Q: The target is the 16S rRNA (guanine(966)-N(2))-methyltransferase RsmD from Clostridia: MRIIAGSARGRRFDAPEGRNTRPTLDRVKEAMFGMIQFDIENTQVLDLFSGSGSLGLEALSRGGAHCVFCDNDKKSIQVIKHNVEALGFGGRSEVLFGDAFALLPLLSAEKRRFSLVLLDPPYESDFYSRAVNELVRLNLLEDGCIILAEHAFKRPPQFNCPNISCGKTHKYGDAAVTKIIYSEQREEQS

The starting design is a 65-residue minibinder: QYFSVDVYRPLPGPRPTEEELERERERVEEVIRELRERFGLRVRLLPPERDPDYPFLYWEIEIRL

Predicted complex (target, then binder):
Amino acid sequence: MRIIAGSARGRRFDAPEGRNTRPTLDRVKEAMFGMIQFDIENTQVLDLFSGSGSLGLEALSRGGAHCVFCDNDKKSIQVIKHNVEALGFGGRSEVLFGDAFALLPLLSAEKRRFSLVLLDPPYESDFYSRAVNELVRLNLLEDGCIILAEHAFKRPPQFNCPNISCGKTHKYGDAAVTKIIYSEQREEQS
Amino acid sequence: QYFSVDVYRPLPGPRPTEEELERERERVEEVIRELRERFGLRVRLLPPERDPDYPFLYWEIEIRL
Repeated sequence: MRIIAGSARGRRFDAPEGRNTRPTLDRVKEAMFGMIQFDIENTQVLDLFSGSGSLGLEALSRGGAHCVFCDNDKKSIQVIKHNVEALGFGGRSEVLFGDAFALLPLLSAEKRRFSLVLLDPPYESDFYSRAVNELVRLNLLEDGCIILAEHAFKRPPQFNCPNISCGKTHKYGDAAVTKIIYSEQREEQS
Repeated sequence: QYFSVDVYRPLPGPRPTEEELERERERVEEVIRELRERFGLRVRLLPPERDPDYPFLYWEIEIRL
């Protein structure tokens, strides 16, 4: 696996062995970050279903200020910690082991706010809508926060949550990417 | 029904001072209080451990959802 752009461009990093989840393809990762190329600098990043940390590491390389990596698999956590240190991102990273839905209240109790969320759960899961609902409910999002969701093209997630808007879904083979924007105010224009 | 979360909190160096350790302890206790009071969660803080192979202290927090 490799970093596509930014300060660590071209550098390789490890993937967890024996994972039964698909890795994000380089072309999909390039497309995801191309959609936000003017918005990524100085972001507070949450990589909620991190796997190898591929998405969060890319965000840091491209100028993200800080990334919280979350995963419920201990092998993945060890790989993420190794990759973060190997790429020199240790001072801009935090790695949390646990169930995503237990970690979100913890982050809220710490009064954390994110400006970029990378959302790549298992395609068959219902975690897309759950995660967005919890992020909003727990006050974890900065105004204007971007959420990038990678999902199966034929199973687009549905969001029924105040204060968010979904952009167009972009197809990349069997994968798709949807950009979601959070706004603190639902401005009824006076 | 408890779900354990491991929090790997890097401290500002491989040998944190007693003051840095106390600051971290106070911060973790405040977070635990918030989880209990604001979210109504049943939370248990395990004694912290120093990882001999990594330059950080970590806390295990058990949360019942």

How does it sit on the target?

A: It has no reliable placement. Every structure and binding effect described here is predicted by computation rather than measured.

Q: With that as the parent sequence, what does Phe3His/Asp6Glu/Leu65Met do?

A: Predicted binding is far stronger, and all three swaps are kept. The binder now docks. Glu6, on its first strand, forms a salt bridge with target Lys74, rests against target Phe97 and shares a backbone hydrogen bond with it. His3 meets target Asp99 and Ala102, while the terminal Met65 meets target Phe101 and Ala102. Glutamate's extra reach may matter, but no swap can be credited alone.

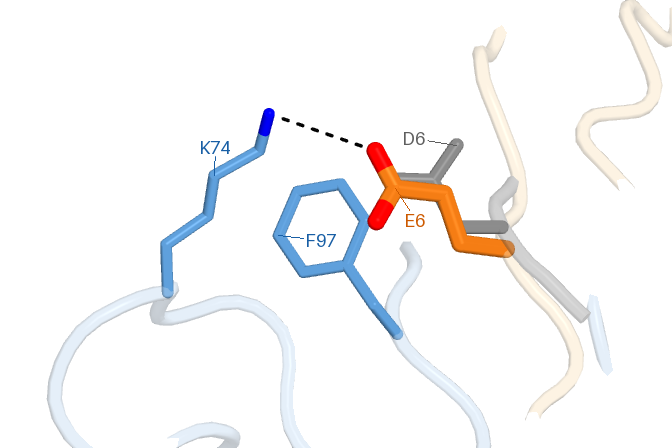
Asp6Glu beside target Lys74 and Phe97, with the old side chain gray, the new one orange and target residues blue. Here and below, any dashes link polar atoms that lie close in one sampled model; only those that persist from model to model count as bonds in the text.

Q: What about Glu6Asp/Leu35Ala/Leu41Met/Pro55Leu?

A: It is far inferior by the score, so the parent sequence stays. No dependable pose remains. The shorter aspartate may struggle to reach target Lys74, and alanine removes most of the helix side chain that lay against target Pro105, Leu106 and Ala109. The two loop swaps may also contribute.

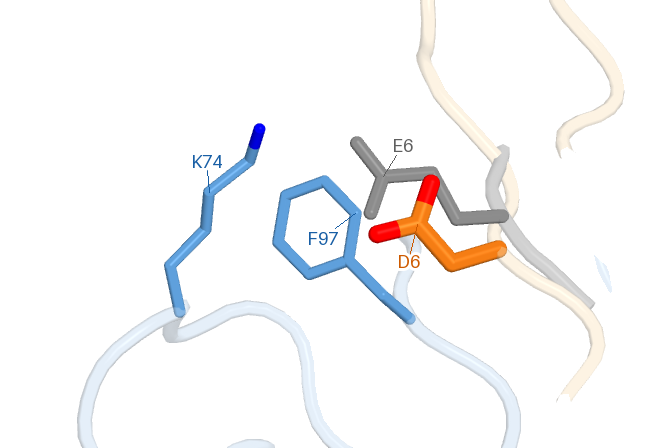
Glu6Asp with target Lys74 and Phe97.

Q: And Glu6Asn/Val31Phe/Glu34Lys/Phe56Asn?

A: The predicted effect is strongly negative, and the swaps are dropped. The placement becomes uncertain. Asn6 lacks the charge to pair with target Lys74, while Lys34 puts a positive charge where glutamate paired with target Lys111. The binder also gives up the Phe56 ring that touched target Lys81 and Glu85.

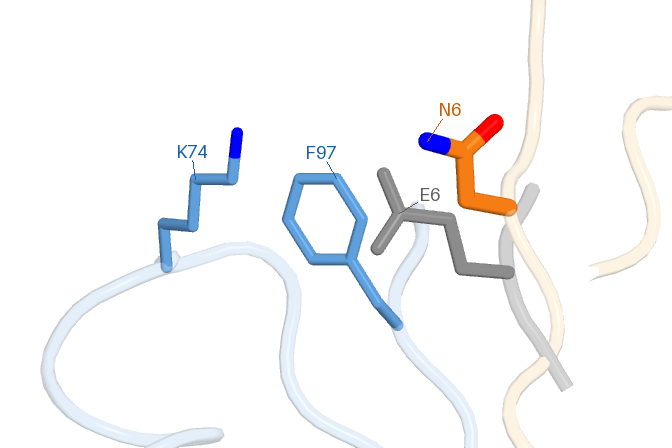
Glu6Asn with target Lys74 and Phe97.

Q: How does Glu6Ile/Phe39Tyr/Pro55Phe/Phe56Ile fare?

A: Predicted binding is much weaker, leaving the parent sequence unchanged. With no trustworthy pose, the causes can only be inferred. Ile6 cannot form a salt bridge, and Tyr39 adds a hydroxyl to a ring that sat against nonpolar target Ala109 and Leu138. The other swaps alter two binder residues that touched target Glu85.

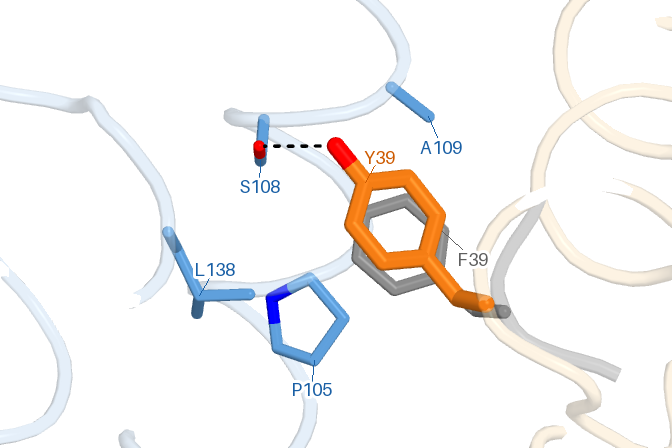
Phe39Tyr among target Pro105, Ser108, Ala109 and Leu138.

Q: What comes of Tyr8Arg/Glu34Ala/Tyr54Arg?

A: This step is predicted to be very harmful and is discarded. Binder Tyr8 lay against target Ile77, Lys81 and Val95, whereas Arg8 brings a like charge close to that lysine. Ala34 gives up the salt bridge to target Lys111. Arg54 gains one to target Glu85 but loses tyrosine's hydrogen bond to target His82. Even the unchanged binder Glu6 parts from target Lys74, suggesting a wider disturbance.

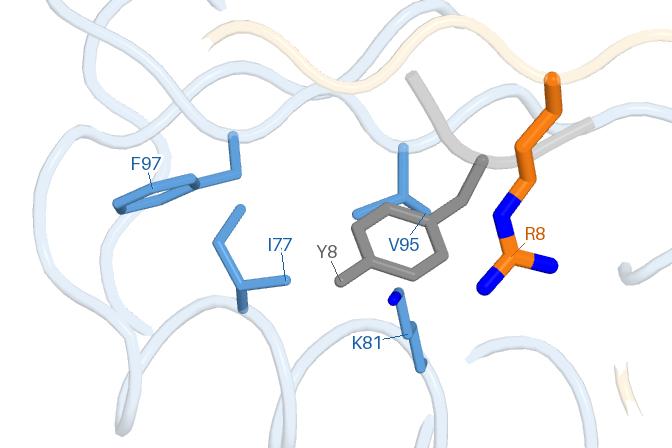
Tyr8Arg with target Ile77, Lys81, Val95 and Phe97.

Q: What does Pro10Glu/Arg38Leu/Leu41Phe/Pro55Leu do?

A: By the score it is far inferior, so nothing carries forward. The binder again lacks a settled position. Leu38 removes a positive charge near target Lys111, but it cannot supply arginine's hydrogen bond to target Ser108. Replacing two prolines may also loosen the binder's backbone, and Glu10 could repel target Glu94.

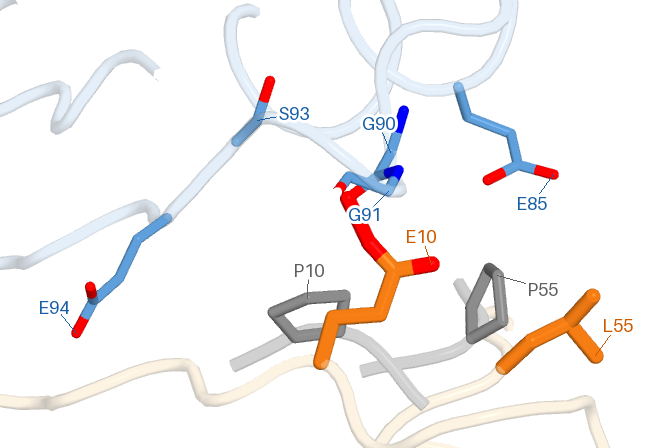
Pro10Glu and Pro55Leu with target Glu85, Gly90, Gly91, Ser93 and Glu94.

Q: And Tyr8Thr/Phe39Val/Tyr54Asn?

A: The predicted effect is large and negative, and the parent sequence stands. Three aromatic rings go at once, along with any reliable docking. Binder Tyr8 and Tyr54 both touched target Lys81, while binder Phe39 reached target Ala109 and Leu138. Thinning both patches together plausibly costs too much packing.

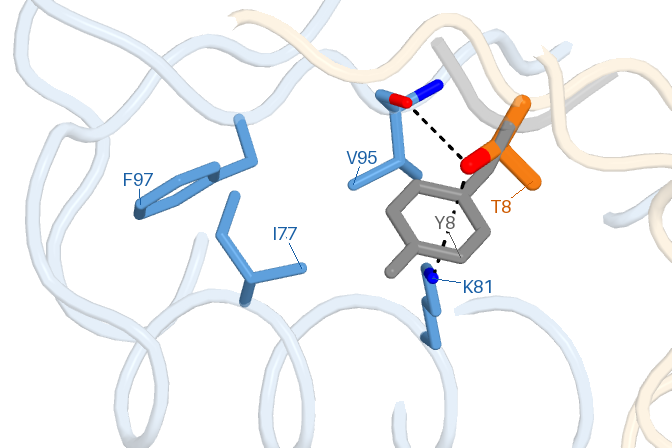
Tyr8Thr with target Ile77, Lys81, Val95 and Phe97.

Q: What happens with Pro10Met/Ile63Leu?

A: Predicted binding is weaker, and neither swap stays. Met10 settles against target Gly90, which proline only brushed, and Leu63 grazes target Ala102 just as isoleucine did. These contacts do not explain the decline.

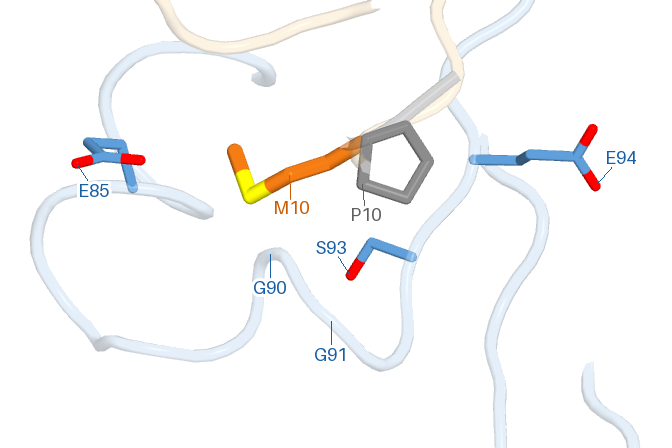
Pro10Met with target Glu85, Gly90, Gly91, Ser93 and Glu94.

Q: How about Glu34Ala/Arg64Asp?

A: This design is superior by the score and becomes the parent sequence. On the binder's helix, Ala34 still touches target Ala109 but loses the salt bridge to target Lys111, so that pairing appears dispensable. Binder position 64 has no lasting target contact before or after. The contacts leave the gain unexplained, and either swap could be responsible.

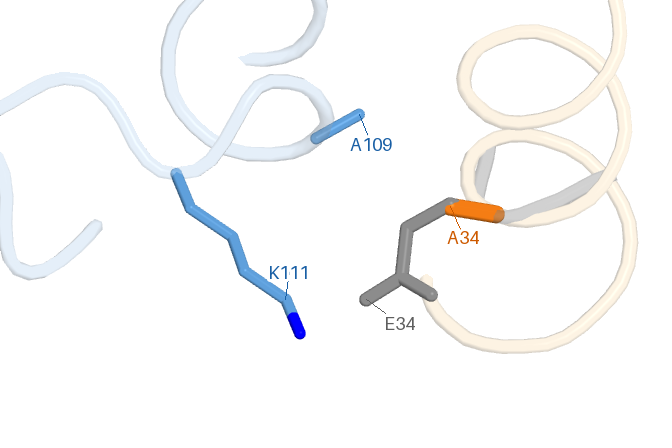
Glu34Ala with target Ala109 and Lys111.

Q: What is the effect of Glu6Lys/Tyr8Met/Asp51Ser?

A: It is predicted to be very harmful, and the swaps are set aside. Two salt bridges disappear, from binder Glu6 to target Lys74 and from binder Asp51 to target Lys81. The backbone of binder residue 8 now bonds to target Phe97 instead of Val95, suggesting that the strand has slipped along its partner. The two acids may help hold it in register.

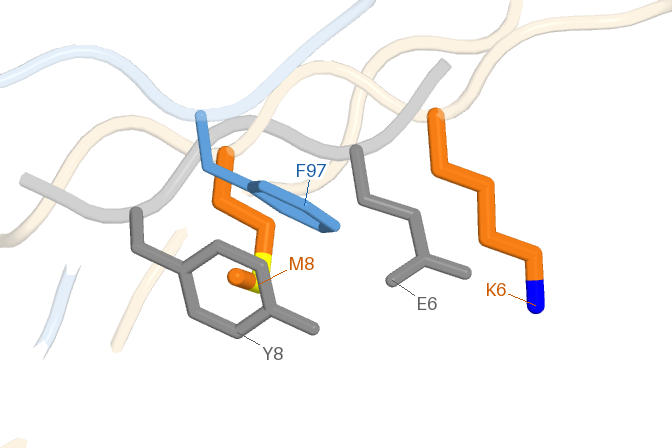
Tyr8Met and Glu6Lys near target Phe97, with the old binder laid onto the new pose.

Q: And Tyr8Ala/Ala34Glu?

A: Predicted binding is far weaker, so the parent sequence is retained. Glu34 recovers its salt bridge to target Lys111, but Ala8 only skims target Lys81, Val95 and Leu96, and its backbone hydrogen bond is gone. Binder Val7, Pro10 and Asp51 lose contacts too, which points toward position 8 without isolating it.

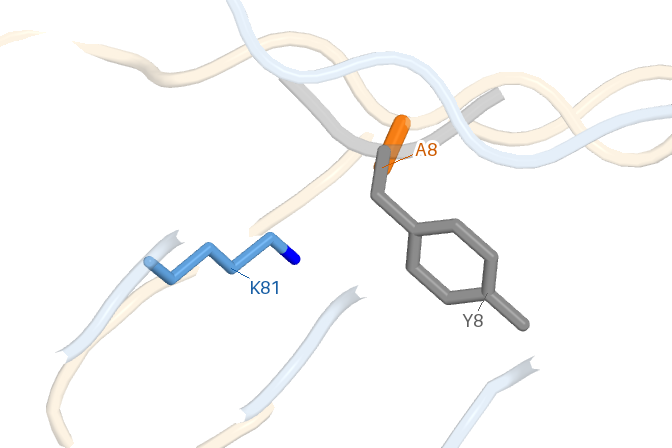
Tyr8Ala near target Lys81, with the old binder laid onto the new pose.

Q: What does Tyr8Ser/Val31Thr do?

A: The predicted effect is positive, and both swaps join the parent sequence. Ser8 gives up tyrosine's contact with target Ile77, but keeps the backbone bond to target Val95 and adds a hydrogen bond to target Lys81. Thr31 touches target Ala109 as well as Glu110, and binder Val5 gains target Gly98. A small polar side chain can apparently stand in for the ring. Threonine at position 8 also offered a hydroxyl, but came with two other aromatic losses.

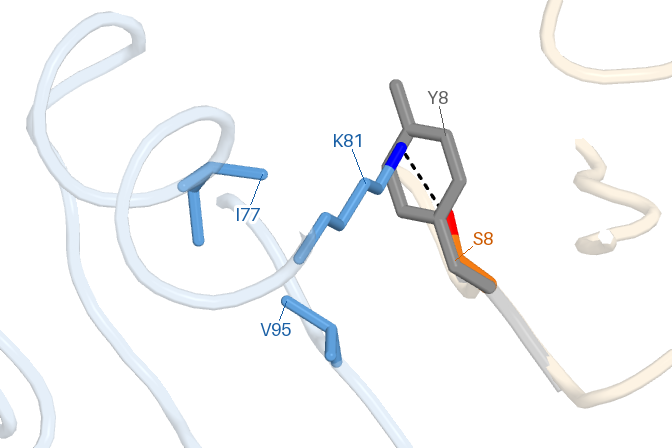
Tyr8Ser with target Ile77, Lys81 and Val95.

Q: How does His3Tyr/Leu65Met's position, now swapped as Met65Arg, fare?

A: His3Tyr/Met65Arg is far inferior by the score and is dropped. Binder His3 and Met65 both lay against target Ala102, with the histidine also meeting target Asp99. Neither replacement holds a steady contact, and binder Val5 and Val7 lose packing, although binder Leu35 gains target Leu106. A larger ring or a charged tip may fit poorly around that small alanine.

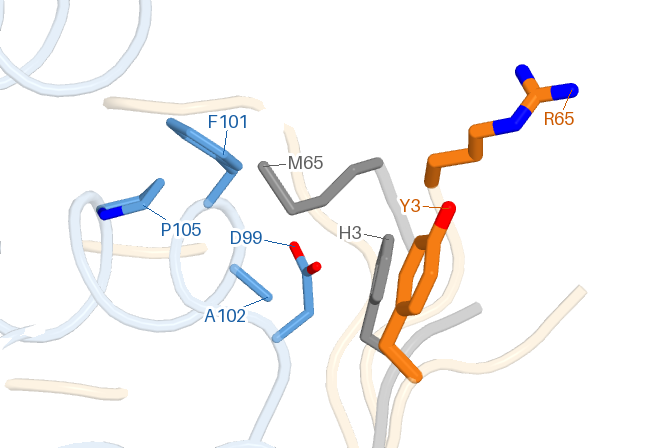
His3Tyr and Met65Arg with target Asp99, Phe101, Ala102 and Pro105.

Q: What about Leu41Tyr/Pro47Ser/Pro48Leu/Glu60Arg?

A: This step is predicted to be helpful, and all four swaps carry forward. In a binder loop, Tyr41 rests on target Pro105, where leucine had no steady contact; aromatic rings often pack well against proline. Binder Thr31 trades its contact with target Ala109 for a hydrogen bond to target Glu110. The other three swaps make no lasting target contact but could act through the fold, so Tyr41 cannot take sole credit.

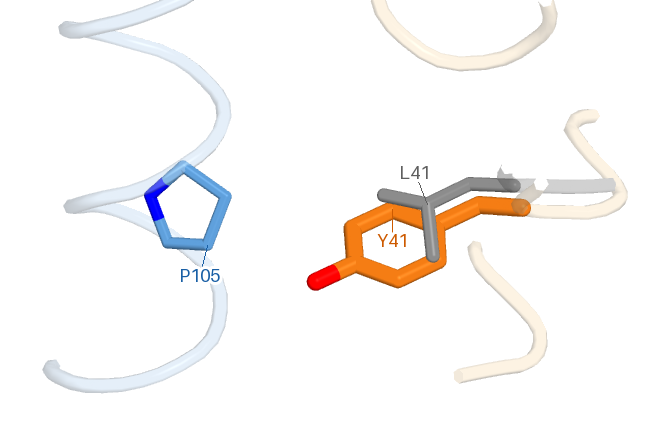
Leu41Tyr with target Pro105.

Q: And His3Phe/Pro10Lys/Phe56Tyr/Ile61Val?

A: Predicted binding is weaker, so the parent sequence holds. Phe3 keeps histidine's partners, and target Glu85 gains a salt bridge from Lys10 and a hydrogen bond from Tyr56. However, binder Tyr54 loses its packing on that glutamate, position 56 leaves target Val84, and binder Thr31 loses its hydrogen bond. The new polar contacts may not repay those losses.

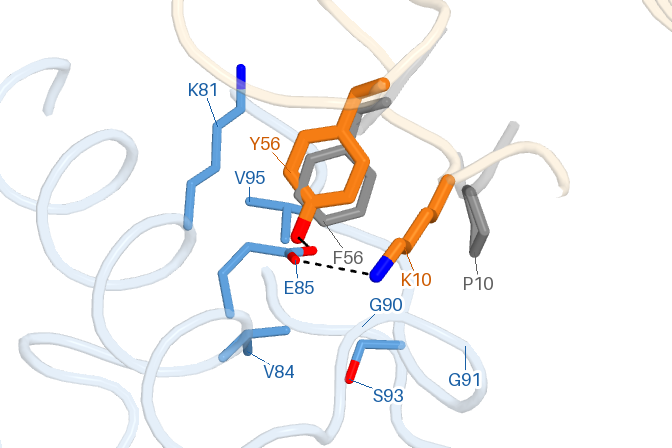
Phe56Tyr and Pro10Lys with target residues including Lys81, Val84, Glu85 and Gly90.

Q: What follows from Val5Ala/Tyr41Arg?

A: The predicted effect is strongly negative, and neither swap is kept. Ala5 scarcely reaches target Leu103, against which valine sat, and Arg41 loses the contact with target Pro105. The hydrogen bond from binder Thr31 to target Glu110 also goes. Reduced nonpolar packing is a likely cause.

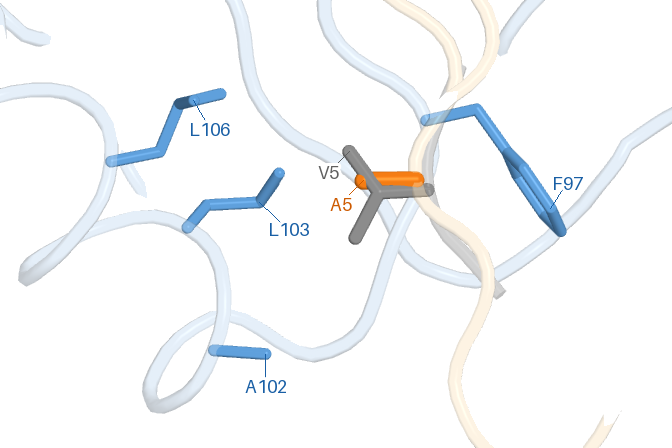
Val5Ala with target Phe97, Ala102, Leu103 and Leu106.

Q: Which design comes out best overall?

A: The one combining Phe3His/Asp6Glu/Leu65Met, Glu34Ala/Arg64Asp, Tyr8Ser/Val31Thr and Leu41Tyr/Pro47Ser/Pro48Leu/Glu60Arg. Its predicted binding is far stronger than the starting design's, and its interface is modelled with confidence.

Its sequence is: QYHSVEVSRPLPGPRPTEEELERERERVEETIRALRERFGYRVRLLSLERDPDYPFLYWRIEIDM

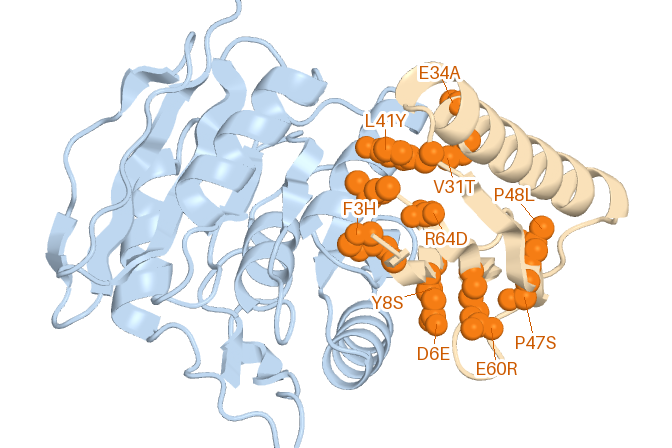
The whole final complex, with the target pale blue, the binder pale orange and side chains that differ from the start as orange spheres.

Q: What does this target want from a binder?

A: The predictions favor a strand that pairs with the backbone of target Phe97 and Val95 through binder positions 6 and 8. Glutamate at 6 reaches target Lys74, while serine at 8 and aspartate at 51 engage target Lys81, with aromatic binder residues 54 and 56 alongside. Binder Arg9 pairs with target Glu94 and Glu110.

They also favor close packing over target Ala102, Leu103, Pro105 and Ala109, supplied by binder His3, Val5, Ala34, Leu35, Phe39, Tyr41 and Met65. Binder Thr31 and Arg38 add hydrogen bonds to target Glu110 and Ser108, respectively.

Because the swaps come in groups, each single preference is an inference. The predictions weigh against positive charge at binder positions 6 and 8, arginine at 41 or 65, alanine at 5, 8 or 35, and removing several interface rings together. They give little reason to add a salt bridge at the expense of packing or strand pairing.